# Shaping a nanobody against a cupin surface

This site on a cupin type-2 domain-containing protein poses a mixed chemical problem. Its strands and loops set leucine, isoleucine, valine and proline near a glutamine and acidic aspartates. A binder has to cover the nonpolar groups while compensating any polar group that it deprives of water.

Target sequence: MTSHPAEPAAARARPADELASSLKRTEVQHSSSSIPGRDIVQVLTEIPVGVESGWHFHPGEEVGYIMSGTVQMQIRGQDTLILDAGDGFLIPPRTPHNALDLGPGTGRMLSTYIVEVGEPVATLVT

Starting nanobody: DVQLVESGGGLVQAGGSLRLSCAASGFTFPPYLEYWGRQAPGKGREWVSGIHISDGSTAYASSVKGRFTISRDNAKNTLYLQMNNLKPEDTALYYCARVDRLPDGRKLDYWGQGTQVTVSS

Structure prediction before any mutation:
């Protein structure tokens, strides 16, 4: 009977990104943070004109940059932001927010999440 | 002060047309972009169509593309929505909205009270 070396633990499946079912989301990077218990996840999100992301939150900060389009960003507890190409934004941890692309083209943003390991990157609020 | 006033709504039979207007007054600067939204009873708001003022580019929600046309008369500071081939599902309160870019870099948005469109079958 031959024994195999102990297999490494199976790669842990990433929790669902609940926005991915309705928006095109492309993971650009996913790395451990130097902050214990945190991952750094970078995602390119494309929102068709006139479409809303839906109210959602993240288990950590979202630091974003609008690449194209004009995006209305509603953030619970804050005034609504109007962001266009070249604008940055920051969403605090576990703060519901909703993005709407006002056009004329597809809204594109690069978001960097600093999030709790093992949690979904995005969770829709019903 | 500043004001956006929608008009042109009403009751129309399916297949008919309406033209909505949104007259802007009291604003110091030209708008950065303007858009129409709508809200049906018991439903969330839906973006319908928008226009960027600097280059005139327009966009439409898929549900209205080919039937609705957004336009603007810059001299009258008035936004329009020509709605053709109306369907019962177009029944909603239609509102205009406007985004200004201030000299200090802030962007401010404004909404009108809306005008009711009711499409009977």
């Amino acid at each position: 009977m031959t024994s195999h070396p102990a297999e490494p633990a199976a790669a842990r499946a990433r929790p669902a990104d609940e926005l991915a079912s309705s928006l095109k989301r492309t993971e650009v990077q996913h790395s451990s943070s130097s902050i214990p218990g945190r991952d750094i996840v970078q995602v390119l999100t494309e929102i068709p004109v006139g479409v809303e992301s839906g109210w959602h939150f993240h288990p950590g900060e979202e630091v974003g940059y609008i690449m194209s389009g004009t995006v209305q960003m509603q953030i619970r507890g804050q005034d609504t932001l109007i962001l266009d190409a070249g604008d940055g934004f920051l969403i605090p941890p576990r703060t519901p927010h909703n993005a709407l692309d006002l056009g004329p083209g597809t809204g594109r943003m690069l978001s960097t999440y600093i999030v709790e390991v093992g949690e979904p990157v995005a969770t829709l609020v019903t | 002060d500043v004001q956006l006033v929608e008009s042109g709504g009403g009751l129309v039979q399916a297949g008919g047309s309406l033209r909505l207007s949104c007259a802007a007054s009291g604003f110091t600067f030209p708008p950065y972009l303007e858009y129409w939204g709508r809200q049906a009873p018991g439903k969330g708001r839906e973006w319908v169509s928008g226009i960027h003022i600097s280059d005139g580019s327009t966009a439409y929600a898929s549900s209205v593309k080919g039937r609705f046309t957004i336009s603007r008369d810059n001299a009258k500071n008035t936004l329009y929505l020509q709605m053709n081939n109306l369907k019962p599902e177009d029944t909603a309160l239609y509102y205009c909205a406007r985004v200004d870019r201030l000299p200090d870099g802030r962007k401010l948005d404004y909404w009108g009270q809306g005008t009711q469109v009711t499409v009977s079958s």

All structures and effects on binding described here are computed rather than measured. Numbering is sequential along each chain, not by an antibody scheme, and residues belong to the nanobody unless assigned to the target.

At the start, L33 and Y35 in CDR1 and W47 in the framework gather around target L102, while CDR2 meets target P104. CDR3 covers target I82 and pairs with target D84 and D87. Each variant is compared with the baseline, the best design so far.

## The target's loop and neighboring strands

The first variant, L33→Y + H52→I + S57→W, ranks far lower than the start. In the baseline, L33 rests against target T70 and L102, H52 hydrogen-bonds to the backbone of target G103, and both H52 and S57 touch target P104. The variant cannot be placed reliably, so crowding by the new rings and loss of the hydrogen bond are only possible explanations.

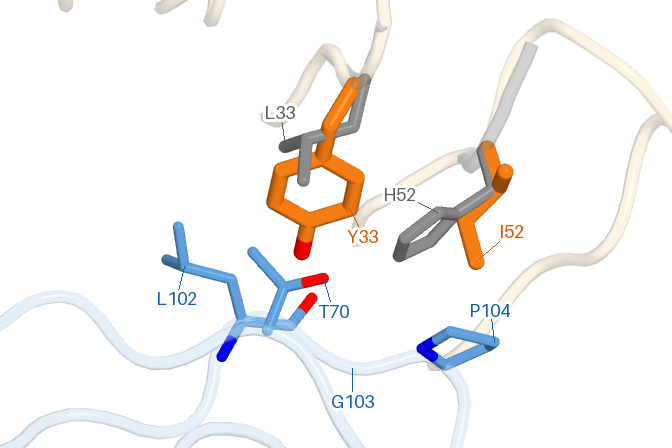
L33→Y and H52→I are overlaid on the baseline pose near target T70, L102, G103 and P104, with old side chains gray, new ones orange and target residues blue. The close-ups each come from a single predicted structure, whose polar contacts are dashed; the text counts only contacts that most of the models share.

With V99→I + D109→E in CDR3, predicted affinity rises, and this pair enters the baseline. Both positions keep their contact with target I82, and E109 adds a hydrogen bond to target Q72. Glutamate's extra methylene plausibly brings the carboxylate within reach of that amide, though the larger isoleucine may also contribute.

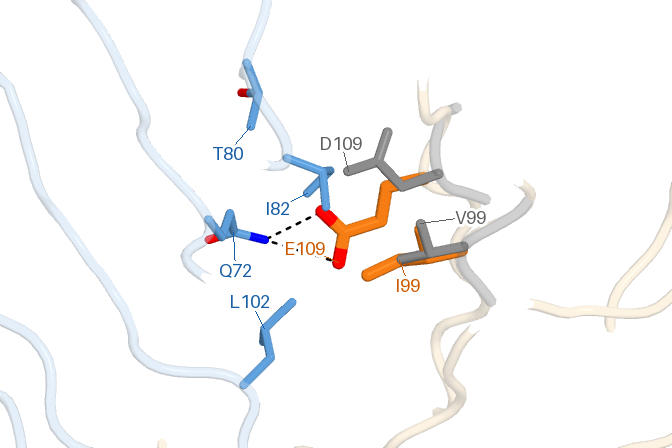
D109→E and V99→I are shown with target Q72, T80, I82 and L102.

Y32→F + S57→I + E109→F gives a much poorer predicted binder. Without its hydroxyl, position 32 in CDR1 loses a hydrogen bond to target D84. F109 gives up the bond to target Q72 and only grazes target I82, while I57 still meets target P104. The added nonpolar surface apparently does not repay the lost polar contacts.

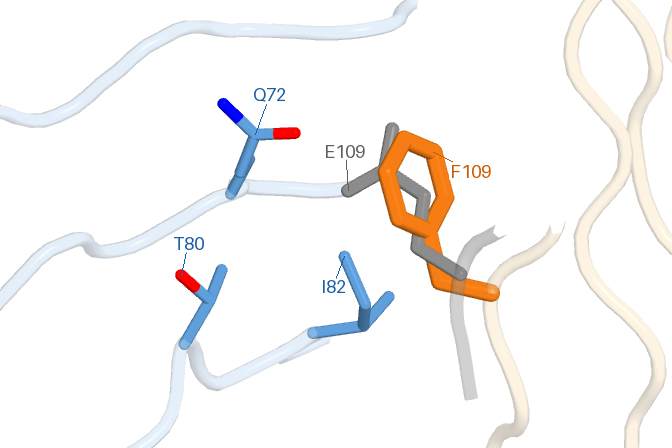
E109→F is shown beside target Q72, T80 and I82.

Y32→T + H52→S + I53→A ranks higher and becomes the baseline. T32 also loses the bond to target D84, so that bond is dispensable in this setting. S52 touches target P104 as histidine does in the preceding baseline, and position 53 has no lasting contact before or after. Elsewhere, L33 gains target G103 and I99 gains target L102, suggesting that smaller side chains let the nanobody settle closer to the loop.

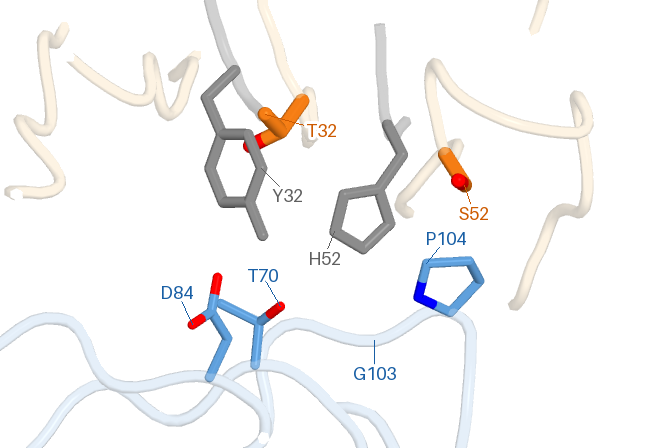
H52→S and Y32→T appear with target T70, D84, G103 and P104.

## The aspartates and the surface around target L102

Predicted affinity falls sharply with Y35→L + S52→F + R101→K + K107→R. In the baseline, Y35 and S52 lie against target L102 and P104 respectively. R101 forms a salt bridge with target D84, and K107 with target D84 and D87. No dependable arrangement emerges for the variant, so the reshaped loop contacts cannot be separated from the charge-preserving swaps in CDR3.

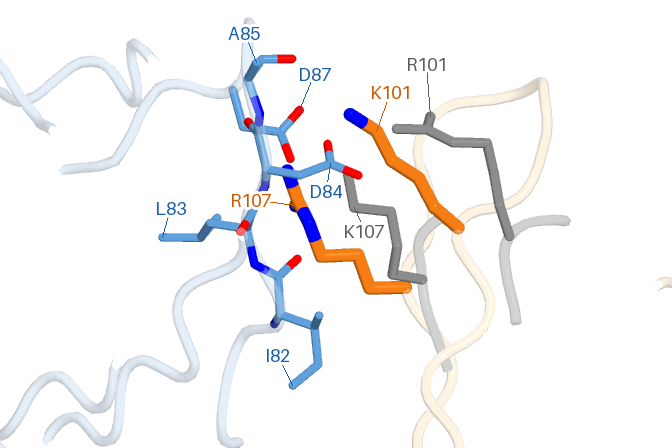
K107→R and R101→K are overlaid on the baseline pose near target I82, D84 and D87.

L33→Q + G50→K + S52→G is predicted to be very harmful. Glutamine puts a polar amide where leucine covers target T70, L102 and G103. Lysine adds length and charge in CDR2, where the nanobody's G50 just brushes target P104, and G52 removes a side chain facing that proline. A poorer match to the nonpolar loop is plausible, but the variant's placement is uncertain.

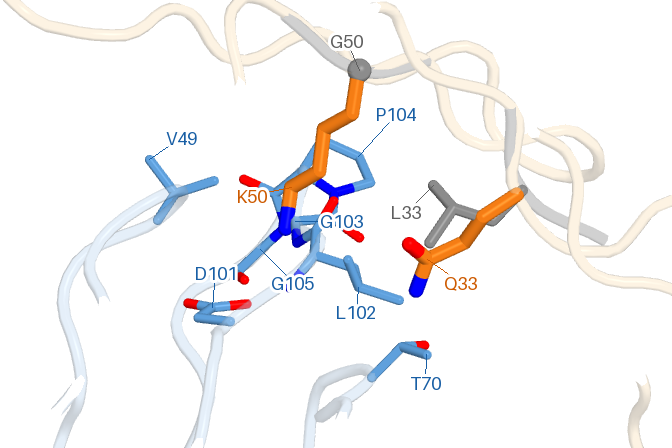
L33→Q and G50→K are laid onto the baseline pose beside target V49, T70, L102 and P104.

F29→Y + P31→V + S54→D + R101→K yields a better predicted binder, and all four replacements are carried forward. Positions 29 and 31 in CDR1 and 54 in CDR2 make no persistent target contact in either design. K101 even loses arginine's salt bridge to target D84. The contacts do not explain this gain.

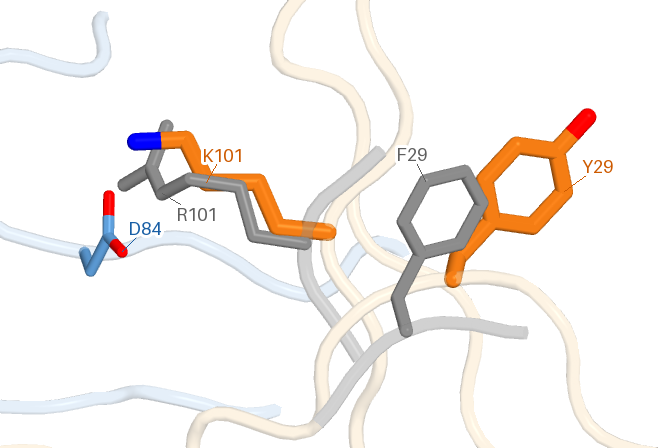
R101→K and F29→Y are shown with target D84.

S52→D + D54→S + D100→A + K107→R ranks lower than this new baseline. R107 retains the contacts with target I82 and D84 but loses the salt bridge to target D87, so lysine's geometry may suit these aspartates better. D52 still touches target P104, though it places a charge beside a nonpolar ring. Positions 54 and 100 have no stable target contact, but could act through loop shape.

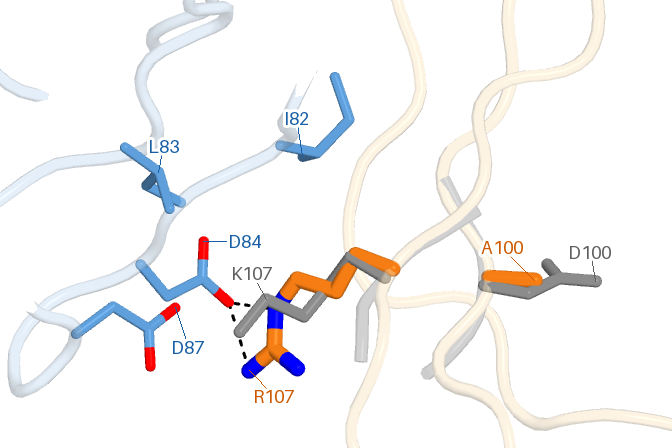
K107→R and D100→A appear with target I82, L83, D84 and D87.

For Y29→F + S52→R + E109→D, predicted affinity falls steeply. Y29 has no regular partner on the target, but arginine replaces a compact serine at target P104, and aspartate shortens the side chain that reaches target Q72. The new contacts cannot be modelled with confidence. Since the starting design accommodates both F29 and D109, R52 is the likeliest disruption, although it is not tested alone.

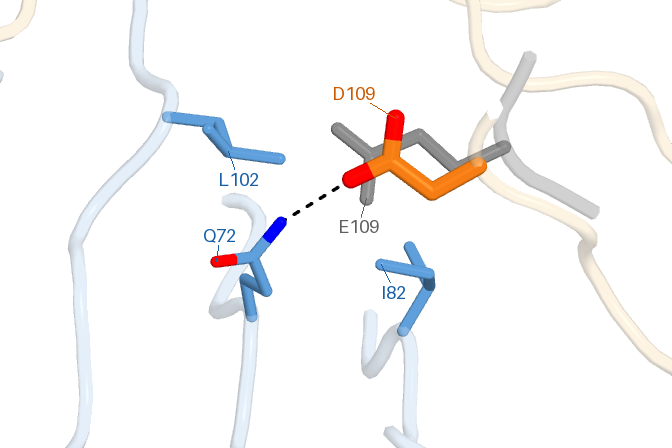
E109→D is shown near target Q72, I82 and L102.

L33→F + K107→T also ranks far lower. Phenylalanine keeps position 33 nonpolar but sets a broad, rigid ring where leucine fits against target T70, L102 and G103. Threonine is short and neutral and cannot reproduce lysine's salt bridges to target D84 and D87. Either replacement could be responsible, and there is no trustworthy model of the complex to distinguish them.

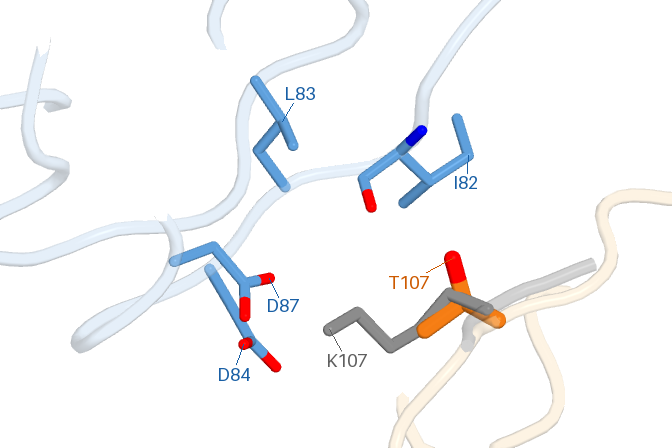
K107→T is overlaid on the baseline pose with target I82, L83, D84 and D87.

A59→S + I99→K + K107→D + E109→Y is a far poorer predicted binder, with no clear placement on the target. In the baseline, A59 in CDR2 touches target V49 and P104, and I99 touches target I82 and L102, so polarity arrives at nonpolar contacts. D107 would probably repel the target aspartates, while Y109 removes the carboxylate that partners target Q72.

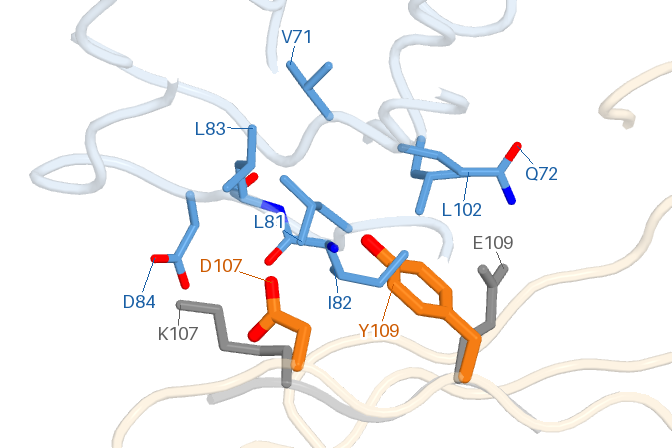
E109→Y and K107→D are laid onto the baseline pose near target Q72, I82, D84 and L102.

## The loop from target L102 to P104

The combination L33→K + Y35→V + G50→N is predicted to be strongly harmful. L33 and Y35 both cover target L102 in the baseline. Lysine brings charge to that patch, valine offers less reach than tyrosine, and asparagine adds a polar side chain near target P104. Loss of nonpolar cover is a reasonable inference, though the variant's contacts remain unresolved.

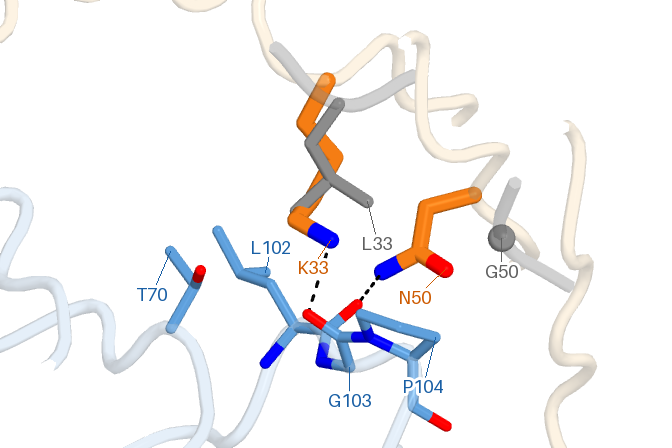
L33→K and G50→N appear with target T70, L102, G103 and P104.

V31→A + S52→Y + E109→L ranks much lower. Y52 gains a hydrogen bond to the backbone of target L102 and lies against target G103 and P104. However, W47 loses both its packing and its own backbone hydrogen bond at target L102. L109 keeps target I82 but loses the bond to target Q72, and position 31 still has no lasting contact. The new contacts seem to be worth less than those given up.

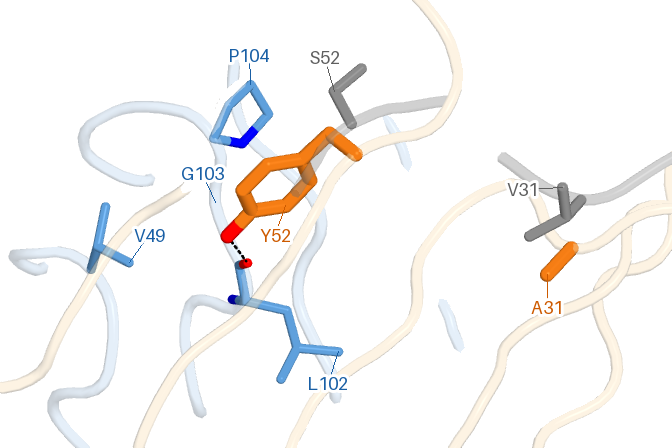
S52→Y and V31→A are shown with target V49, L102, G103 and P104.

Predicted affinity falls a long way with Y35→D + T58→S + A59→R. Charges replace both the ring against target L102 and the methyl group against target V49 and P104. T58 only skims that proline, so its replacement may matter less. Burying charges on nonpolar surface is a likely cost, although no reliable structure confirms it.

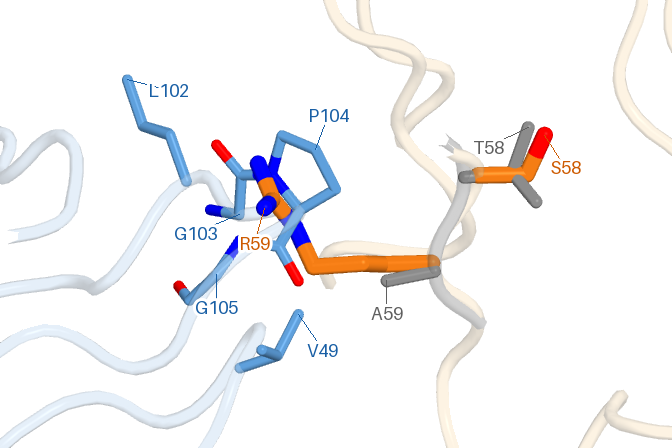
A59→R and T58→S are overlaid on the baseline pose beside target V49, L102 and P104.

## CDR3 over target I82

I99→Y + E109→W makes a much poorer predicted binder. In the baseline, both positions press on target I82, with I99 also reaching target L102 and E109 bonding to target Q72. The variant finds no convincing position on the target. Large aromatic groups may overcrowd this shared space, and tryptophan cannot accept a hydrogen bond as glutamate does.

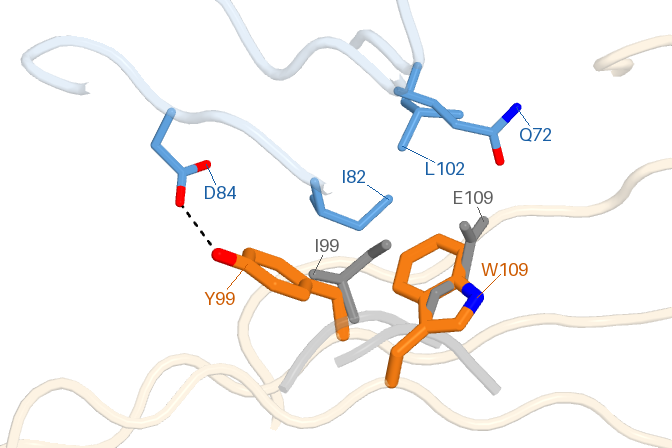
E109→W and I99→Y are shown with target Q72, I82, D84 and L102.

## The whole interface

The best design overall carries F29→Y + P31→V + Y32→T + H52→S + I53→A + S54→D + V99→I + R101→K + D109→E. It ranks far higher than the start, and its interface is predicted with confidence.

Final nanobody: DVQLVESGGGLVQAGGSLRLSCAASGFTYPVTLEYWGRQAPGKGREWVSGISADDGSTAYASSVKGRFTISRDNAKNTLYLQMNNLKPEDTALYYCARIDKLPDGRKLEYWGQGTQVTVSS

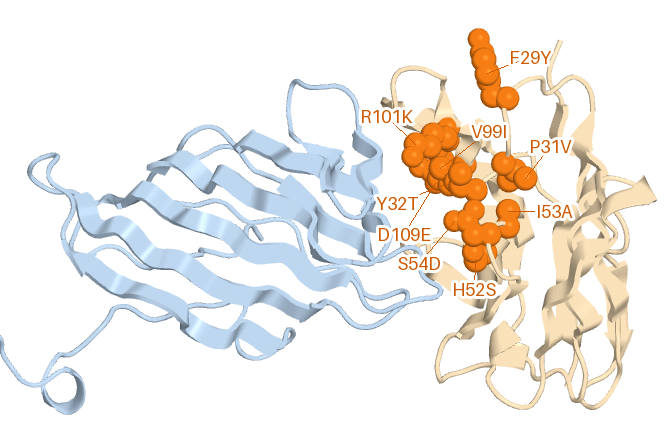
The final complex has the target in pale blue and the nanobody in pale orange, with side chains that differ from the start as orange spheres.

The predictions favor a closely fitted, largely nonpolar cover for target L102, made of aliphatic L33 and I99 and aromatic Y35 and W47. W47 also hydrogen-bonds to that residue's backbone and touches target V49 and G50. Beside target P104, they favor the small, uncharged S52 and A59. On the strands, they favor long side chains that join I99 against target I82 and end in a suitable polar group: E109 for target Q72, and K107 for target D84 and D87.

The predictions disfavor variants that bring charge to the nonpolar patch, add rings at 33, 52, 99 or 109, or give up the lysine at 107 or the glutamate at 109. Because every variant combines replacements, these preferences are inferred from patterns rather than established one residue at a time.